Researcher: What surface does this nanobody cover on its target, a prophage protein from Enterobacteriaceae?
Target sequence: MRDIYHETIDRAFLALSHSENMLEILRIWLETLGDNERDKQKSRIATALITLLEPVIMELQEIDLLHDRYKEQHTGE
Starting binder: DVQLVESGGGLVQAGGSLRVSCAASGRTFFIFFLGWFRQAPGKEREFVAAISTYSDRTYYADSVKGRFTISRDSAKNTVYLQMNSLKPEDTAVYYCAALAFIRLRYLGNEDLYDYWGQGTQVTVSS

Co-folded model of the target and the binder:
């Protein structure tokens, strides 16, 4: 049975994967939108969602870097 | 696409200060980091600093921490590098670069930056 630390890290990486997938969907959506009036509101919505999502991804990637430091300090653990 | 234009380089005495700027234009919604690299004659290009365009988090190479400050004007898509306590070792061409992905592990990896400026020369005399 894996310890609580590694289970916590696994759950964080799953959340990161979902968040990165959401960002990719938003990028694809935003790329399909033009400068016409019909698309301007959609572009504002997509951009606002990216603005909310970016700090979530940043925090989860910081956890990934912290995990690397833990591995360096506890080689093989 | 995205265009990056640096300005503000020049000659400065050791211990002095200089501010370089980078204006980004084009499809900048896809840019998550703006940063600075530098290349001294005969050396490899090295990471200096980066700022997140959405959250304004800042990252620095160890060699410049405490001396350099990266900042951004979000309304103008412009990033600044304030360089204080300059040393002759800081002499280099300074390049602005843009990263179209969120990859904190690789902020210092020049190969992953999608867009580059032409560079601006900073010379620090002893």
């Amino acid at each position: 049975m894996r310890d609580i630390y590694h289970e916590t890290i696994d759950r964080a990486f799953l959340a990161l994967s979902h968040s990165e997938n959401m960002l990719e969907i938003l990028r694809i959506w935003l790329e399909t939108l033009g400068d016409n009036e019909r698309d301007k509101q959609k572009s504002r919505i997509a951009t606002a969602l990216i603005t909310l999502l970016e700090p979530v991804i940043m925090e989860l990637q910081e956890i990934d870097l912290l995990h690397d430091r833990y591995k360096e300090q506890h080689t093989g653990e | 696409d995205v265009q990056l234009v640096e300005s503000g380089g020049g000659l400065v005495q050791a211990g002095g200060s200089l501010r370089v700027s980078c204006a980004a234009s084009g499809r900048t919604f896809f840019i998550f980091f703006l940063g600075w690299f530098r290349q001294a004659p005969g050396k490899e290009r090295e990471f200096v600093a980066a700022i997140s365009t959405y959250s304004d988090r800042t990252y620095y190479a160890d060699s410049v921490k405490g001396r350099f400050t990266i900042s951004r004007d979000s309304a103008k898509n412009t990033v600044y590098l304030q360089m204080n306590s300059l040393k002759p070792e800081d002499t280099a061409v300074y390049y602005c670069a843009a990263l179209a992905f969120i990859r904190l592990r690789y902020l210092g990896n020049e190969d992953l930056y999608d867009y580059w400026g032409q560079g601006t020369q900073v010379t620090v005399s002893s």

Modeller: A largely helical face, with hydrophobic side chains such as Leu23, Ile50, Ile57 and Met58 among acidic ones. Numbering runs sequentially along each chain, without an antibody scheme. The structures and binding outcomes here are all predictions, with no measured affinities behind them. Each variant is compared with its parent, the best design so far.

Researcher: What happens with phenylalanine in place of Tyr54 in the binder's CDR2, and arginine in place of Phe101 in CDR3?

Modeller: The predicted effect is negative, and no reliable pose emerges. Tyr54 lies against the target's Ile50, Thr51 and Glu54, and Phe101 against its Arg27. Losing a hydroxyl could matter, as could putting one positive charge beside another.

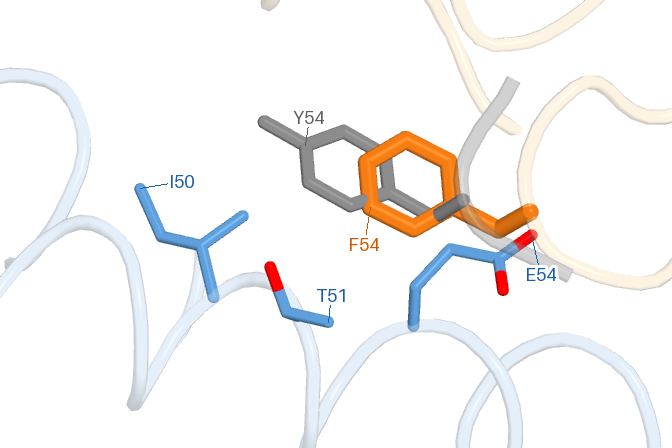
Phenylalanine in place of Tyr54 near Ile50, Thr51 and Glu54, with the old side chain gray, the new one orange and target residues blue. Only one of the repeated predictions is pictured each time, with dashes for its possible hydrogen bonds; the text goes by what most predictions agree on, which may be fewer bonds.

Researcher: And leucine in place of Phe30 in CDR1, with serine in place of Arg103 in CDR3?

Modeller: Here the predicted effect is positive, making this the parent. Phe30 meets the target's Arg27, Leu30 and Glu31; leucine keeps only Glu31. Serine gives up a salt bridge to target Glu20 and just grazes Gln61. Hydrogen bonds from binder Ser52 and Tyr59 also disappear, so the contacts don't explain the gain.

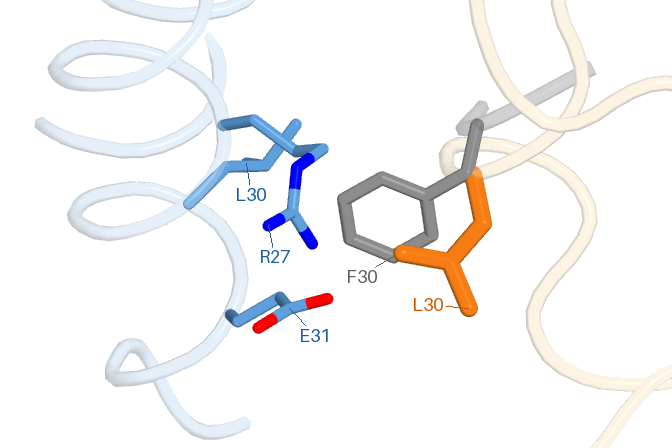
Leucine in place of Phe30, with target Arg27, Leu30 and Glu31.

Researcher: What about proline in place of Phe32 and phenylalanine in place of Leu104?

Modeller: Strongly negative in the prediction, with no dependable placement. In the parent, Phe32 covers the target's Leu23 and Ile50, while Leu104 rests on its Met58, Gln61 and Glu62, with a backbone hydrogen bond to Gln61. Proline may distort CDR1, or the new ring may crowd CDR3.

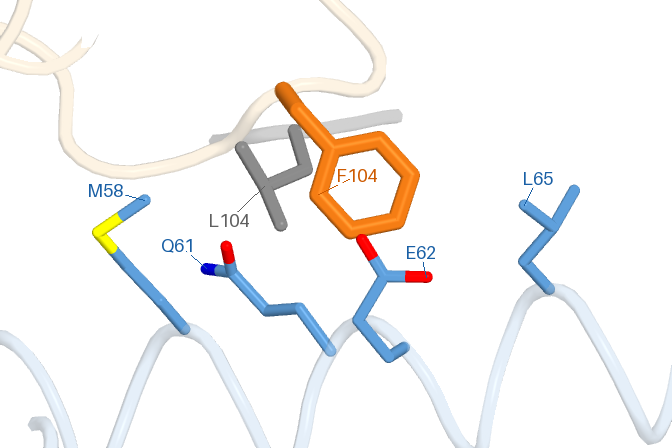
Phenylalanine in place of Leu104, with target Met58, Gln61, Glu62 and Leu65.

Researcher: Valine in place of Tyr59, and leucine in place of Ser103?

Modeller: The predicted effect is negative. Tyrosine reaches the target's Met58, whereas valine, probably too short, makes no lasting contact. Leucine only brushes target Gln61, as serine does. Binder Ser52 regains its hydrogen bond to target Glu54, evidently without compensating.

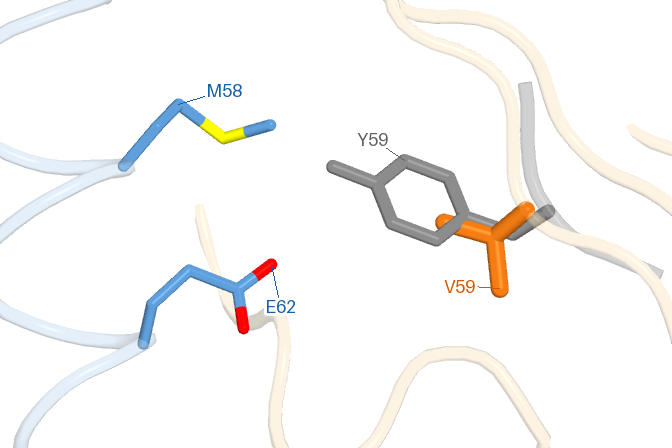
Valine in place of Tyr59, with target Met58 and Glu62.

Researcher: Suppose phenylalanine returns in place of the binder's Leu30, with tyrosine in place of Leu104.

Modeller: That has a large negative predicted effect, and the pose becomes uncertain. The mutations replace leucines lying on target Glu31 and on Met58, Gln61 and Glu62. Since the starting design docks with Phe30, I suspect the bulkier ring at 104 more.

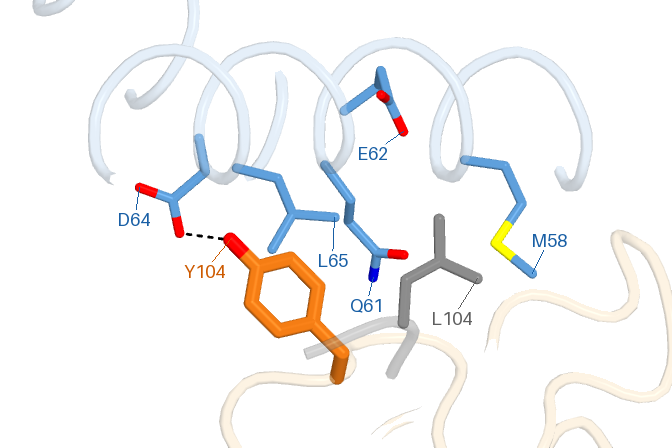
Tyrosine in place of Leu104, with target Met58, Gln61, Glu62 and Leu65.

Researcher: How about isoleucine in place of the binder's Leu30 and threonine in place of Ile102?

Modeller: The prediction is sharply negative, without a trustworthy pose. Ile102 nestles against the target's Leu23, Glu54 and Ile57, and its backbone bonds to Gln61. Smaller, polar threonine probably suits that partly oily patch poorly, though altered branching beside target Glu31 may contribute.

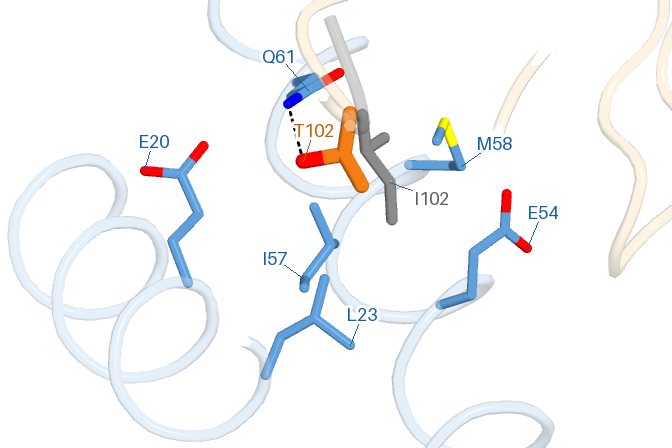
Threonine in place of Ile102, with target Leu23, Glu54, Ile57 and Gln61.

Researcher: Tryptophan in place of Phe33, and tyrosine in place of Arg105?

Modeller: A strongly negative effect is predicted, and the binder finds no clear position. Phe33 touches target Met58, where tryptophan needs more room. Arg105 forms salt bridges with the target's Asp64 and Asp68 and leans on Leu65; neutral tyrosine cannot supply that charge.

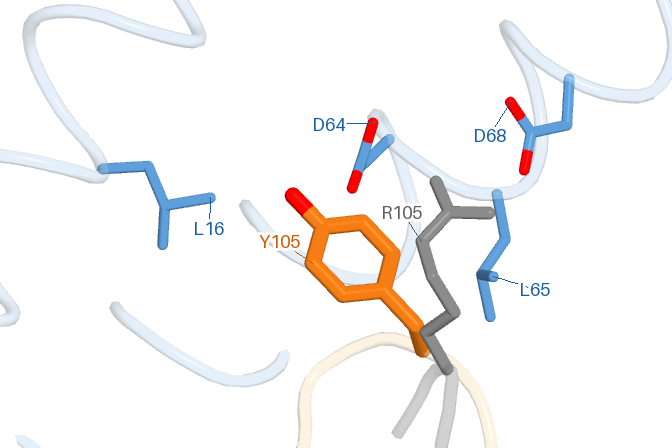
Tyrosine in place of Arg105, laid onto the parent's pose, with target Asp64, Leu65 and Asp68.

Researcher: Within CDR2, what do alanine in place of Tyr54 and methionine in place of Arg57 do?

Modeller: Their predicted effect is heavily negative, leaving the docking unresolved. Alanine removes the ring covering the target's Ile50, Thr51 and Glu54. Methionine might preserve arginine's packing on target Met58, but cannot form its salt bridge with Glu59. Either loss could be responsible.

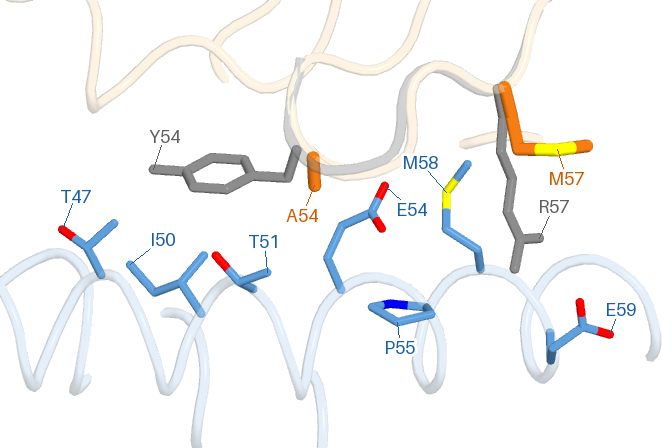
Alanine in place of Tyr54 and methionine in place of Arg57, laid onto the parent's pose, with target Ile50, Thr51, Glu54, Met58 and Glu59.

Researcher: And tyrosine in place of both Phe29 and Ile102?

Modeller: The predicted effect is very negative. Tyr29 keeps the target's Leu30 but loses Glu31. Tyr102 retains isoleucine's contacts, adds packing on target Met58 and Gln61, and hydrogen-bonds to Glu54. However, binder Phe33 and Tyr59 both come off Met58, so the ring may gain its contacts at its neighbours' expense.

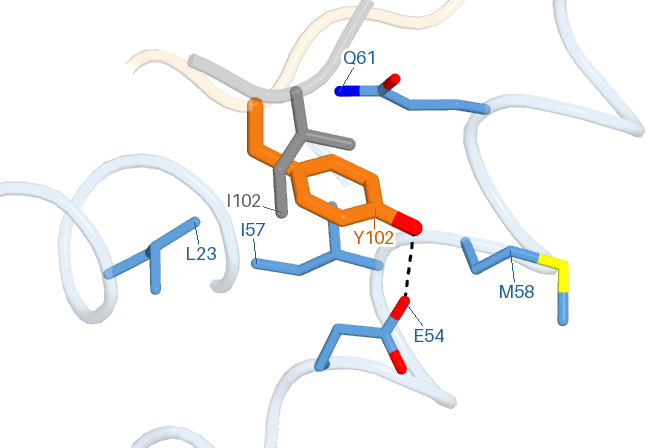
Tyrosine in place of Ile102, with target Leu23, Glu54, Ile57, Met58 and Gln61.

Researcher: What follows from phenylalanine in place of Tyr59 and leucine in place of Ile102?

Modeller: A positive predicted effect, so both mutations carry forward. Phe59 stays on target Met58. Leu102 keeps the target's Leu23, Glu54 and Ile57 and the backbone bond to Gln61, and also reaches Met58, although binder Phe32 leaves target Ile50. Better hydrophobic fit around the methionine is plausible, but neither mutation is isolated.

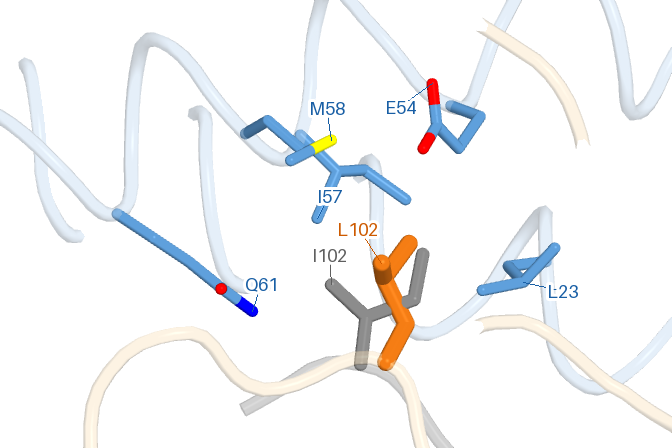
Leucine in place of Ile102, with target Leu23, Glu54, Ile57, Met58 and Gln61.

Researcher: Glutamate in place of the binder's Arg27, and arginine in place of Ser52?

Modeller: The computed effect is strongly negative, with no convincing pose. Binder Arg27 skims target Glu31, which glutamate could repel. Ser52 sits against target Met58, where a long arginine may not fit despite the acids nearby.

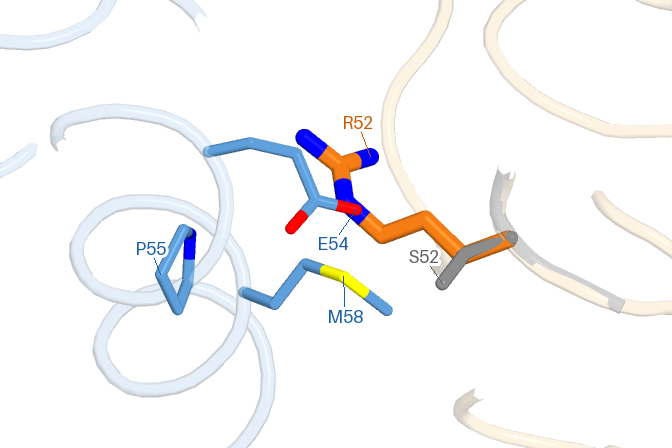
Arginine in place of Ser52, laid onto the parent's pose, with target Glu54, Pro55 and Met58.

Researcher: What if tyrosine goes in place of both Leu102 and Arg105?

Modeller: The predicted effect is large and negative, and the placement is unreliable. This exchanges the leucine among target Leu23, Ile57 and Met58 for a bulky ring, and removes the charge facing Asp64 and Asp68. Both tyrosines appear in earlier poor variants, always with another mutation.

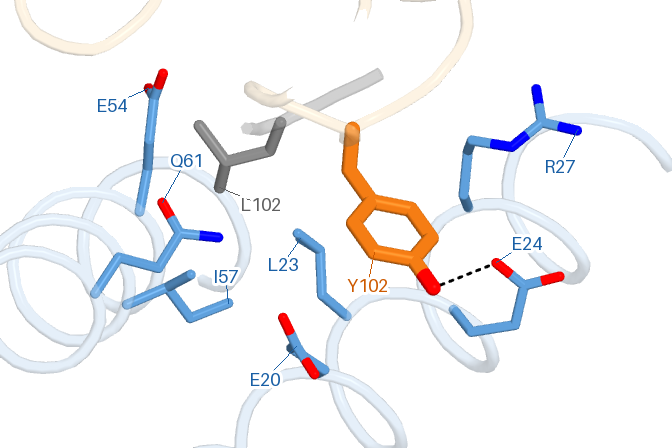
Tyrosine in place of Leu102, with target Leu23, Glu54, Ile57 and Gln61.

Researcher: Alanine in place of the binder's Leu30, and asparagine in place of Ser52?

Modeller: Markedly negative, by prediction. Alanine loses the packing on target Glu31 and scarcely reaches the target's Arg27. Asparagine trades contact with target Met58 for a hydrogen bond to Glu54, while binder Arg57 loses its salt bridge to target Glu59. The new bond seems a poor exchange for those losses.

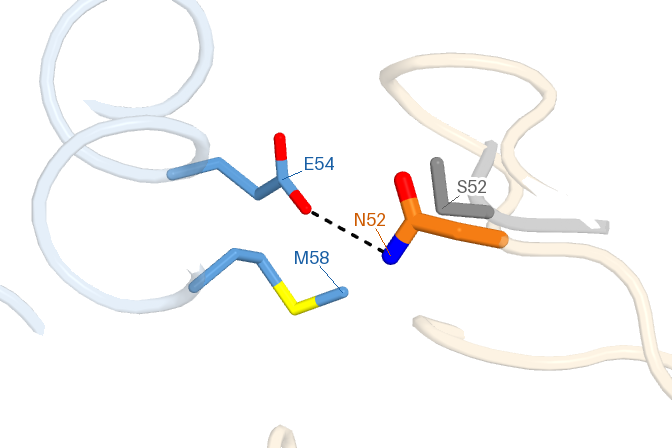
Asparagine in place of Ser52, with target Glu54 and Met58.

Researcher: And asparagine in place of both Tyr54 and Arg105?

Modeller: The predicted effect is severely negative, and no pose stands out. A short, neutral amide can reproduce neither tyrosine's broad cover of target Ile50, Thr51 and Glu54 nor arginine's pairing with Asp64 and Asp68, so two separate holds probably weaken together.

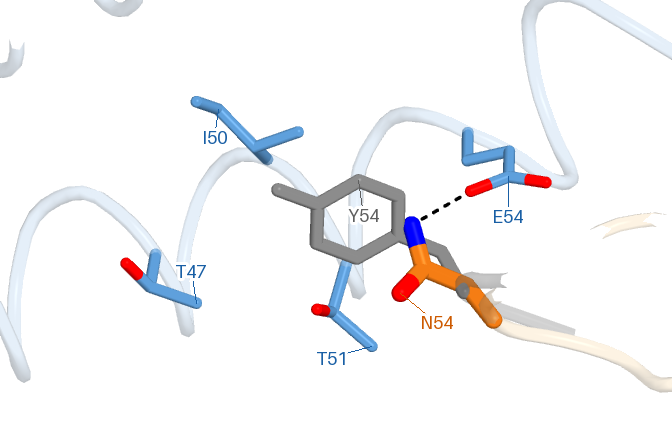
Asparagine in place of Tyr54, with target Thr47, Ile50, Thr51 and Glu54.

Researcher: How does alanine in place of Phe33 fare with aspartate in place of Ser103?

Modeller: The predicted effect is deeply negative, with the binding position in doubt. Alanine strips a ring from target Met58. Serine hardly meets target Gln61, but aspartate brings negative charge toward an already acidic surface, so it cannot be assumed harmless.

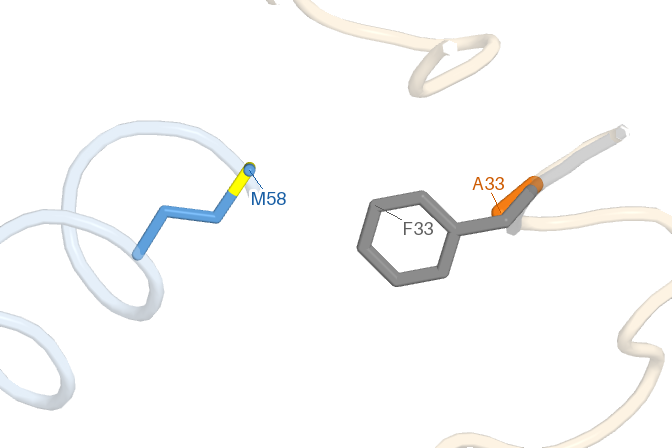
Alanine in place of Phe33, laid onto the parent's pose, with target Met58.

Researcher: Leucine in place of Phe29, and asparagine in place of Ser103?

Modeller: This pair has a positive predicted effect and becomes the parent. Leu29 keeps the target's Leu30 and adds Thr47, while Asn103, like serine, only grazes Gln61. The binder's Leu30 now meets target Arg27 and Leu30, and Tyr54 reaches target Thr47. CDR1 may be seating more closely, though either mutation could contribute.

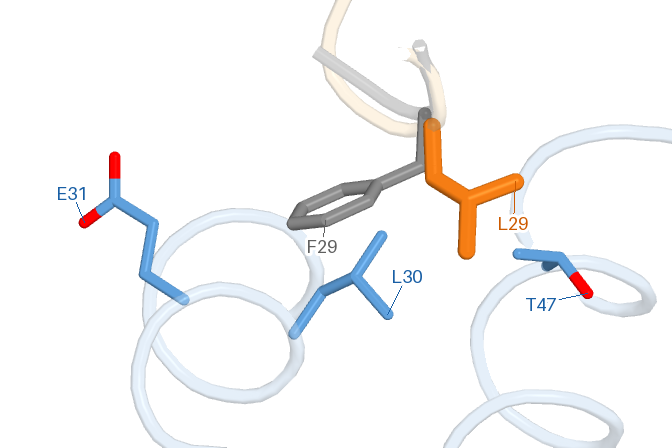
Leucine in place of Phe29, with target Leu30, Glu31 and Thr47.

Researcher: What about threonine in place of Leu29 and proline in place of Tyr54?

Modeller: The prediction comes out negative. Threonine preserves the contacts with target Leu30 and Thr47. Proline keeps the target's Thr51 and Glu54 but misses Thr47 and Ile50. Binder Phe32 picks up Ile50, perhaps an incomplete substitute for the tyrosine ring.

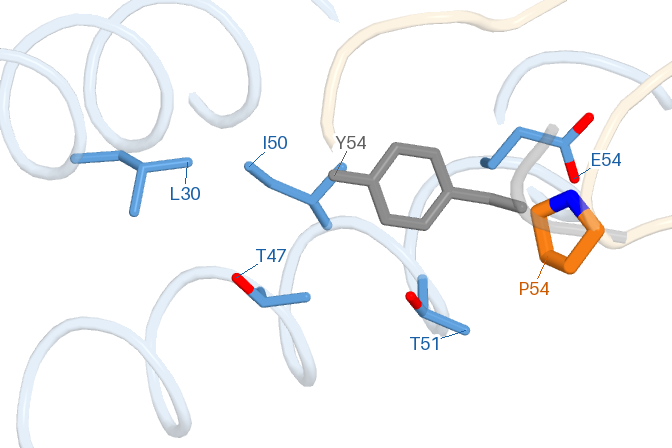
Proline in place of Tyr54, with target Thr47, Ile50, Thr51 and Glu54.

Researcher: Asparagine in place of Tyr54, and valine in place of Ser55?

Modeller: The predicted effect is negative. Asparagine hydrogen-bonds to target Glu54 but abandons Thr47, Ile50 and Thr51. Valine exchanges serine's hydrogen bond to Glu54 for packing on the target's Glu54, Pro55 and Met58. Binder Phe32 gains target Ile50 and Glu54, yet the new contacts apparently fall short of the old.

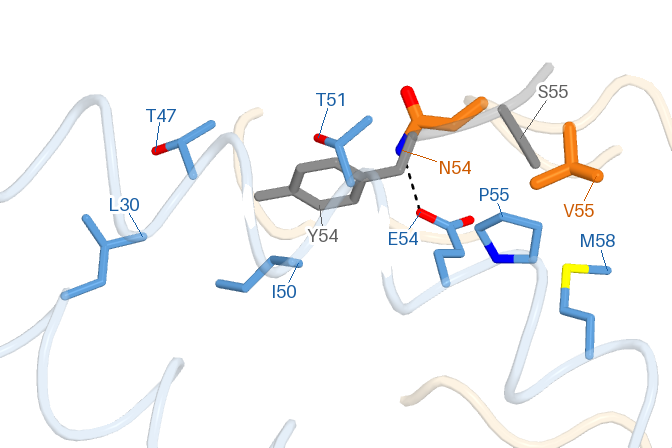
Asparagine in place of Tyr54 and valine in place of Ser55, with target Thr47, Ile50, Thr51, Glu54, Pro55 and Met58.

Researcher: And phenylalanine in place of Tyr54, with proline in place of Leu104?

Modeller: A large negative effect is predicted, with no credible pose. Phenylalanine keeps a ring for the target's Thr47-to-Glu54 patch but lacks the hydroxyl. Proline shortens the side chain facing target Met58 and Glu62 and has no backbone NH, which could disrupt the bond to Gln61. The two effects cannot be separated.

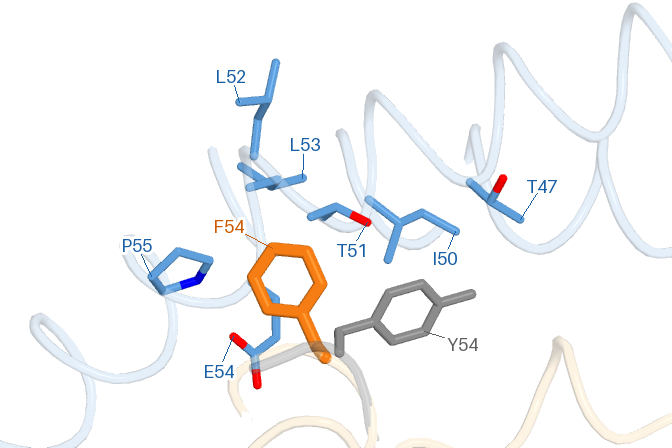
Phenylalanine in place of Tyr54, laid onto the parent's pose, with target Thr47, Ile50, Thr51 and Glu54.

Researcher: Which design is best overall?

Modeller: The one carrying Leu29, Leu30, Phe59, Leu102 and Asn103. It is predicted to be far better than the start, with moderate confidence in its interface.
Final sequence: DVQLVESGGGLVQAGGSLRVSCAASGRTLLIFFLGWFRQAPGKEREFVAAISTYSDRTFYADSVKGRFTISRDSAKNTVYLQMNSLKPEDTAVYYCAALAFLNLRYLGNEDLYDYWGQGTQVTVSS

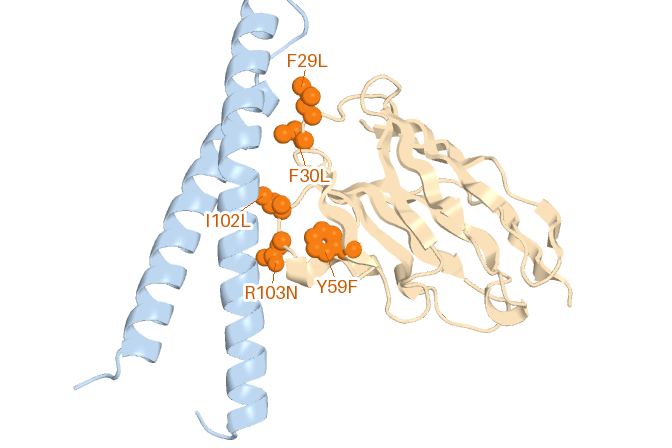
The final complex, with the target pale blue, the binder pale orange and side chains that differ from the start as orange spheres.

Researcher: So what does this target want from a binder?

Modeller: The predictions favor hydrophobic packing around its Met58, supplied by binder Phe33, Phe59, Leu102 and Leu104. Leu102 also covers target Leu23 and Ile57, and both leucines bond through their backbones to Gln61. Toward one end, they favor Tyr54 over the target's Thr47, Ile50 and Thr51, leucines at binder positions 29 and 30 against target Leu30, and Phe32 on target Leu23.

For the acids, they favor small hydroxyl side chains at binder 52 and 55 facing target Glu54, and arginines at 57, facing Glu59 and Glu62, and 105, facing Asp64 and Asp68. Binder position 103 does well with a small, neutral polar residue.

They disfavor aromatic rings at binder 102 and 104, proline in the contacting loops, added negative charge, and replacing Phe33, Tyr54 or those arginines. Since mutations come in pairs, each preference is an inference, and an extra contact is no guarantee of better predicted binding.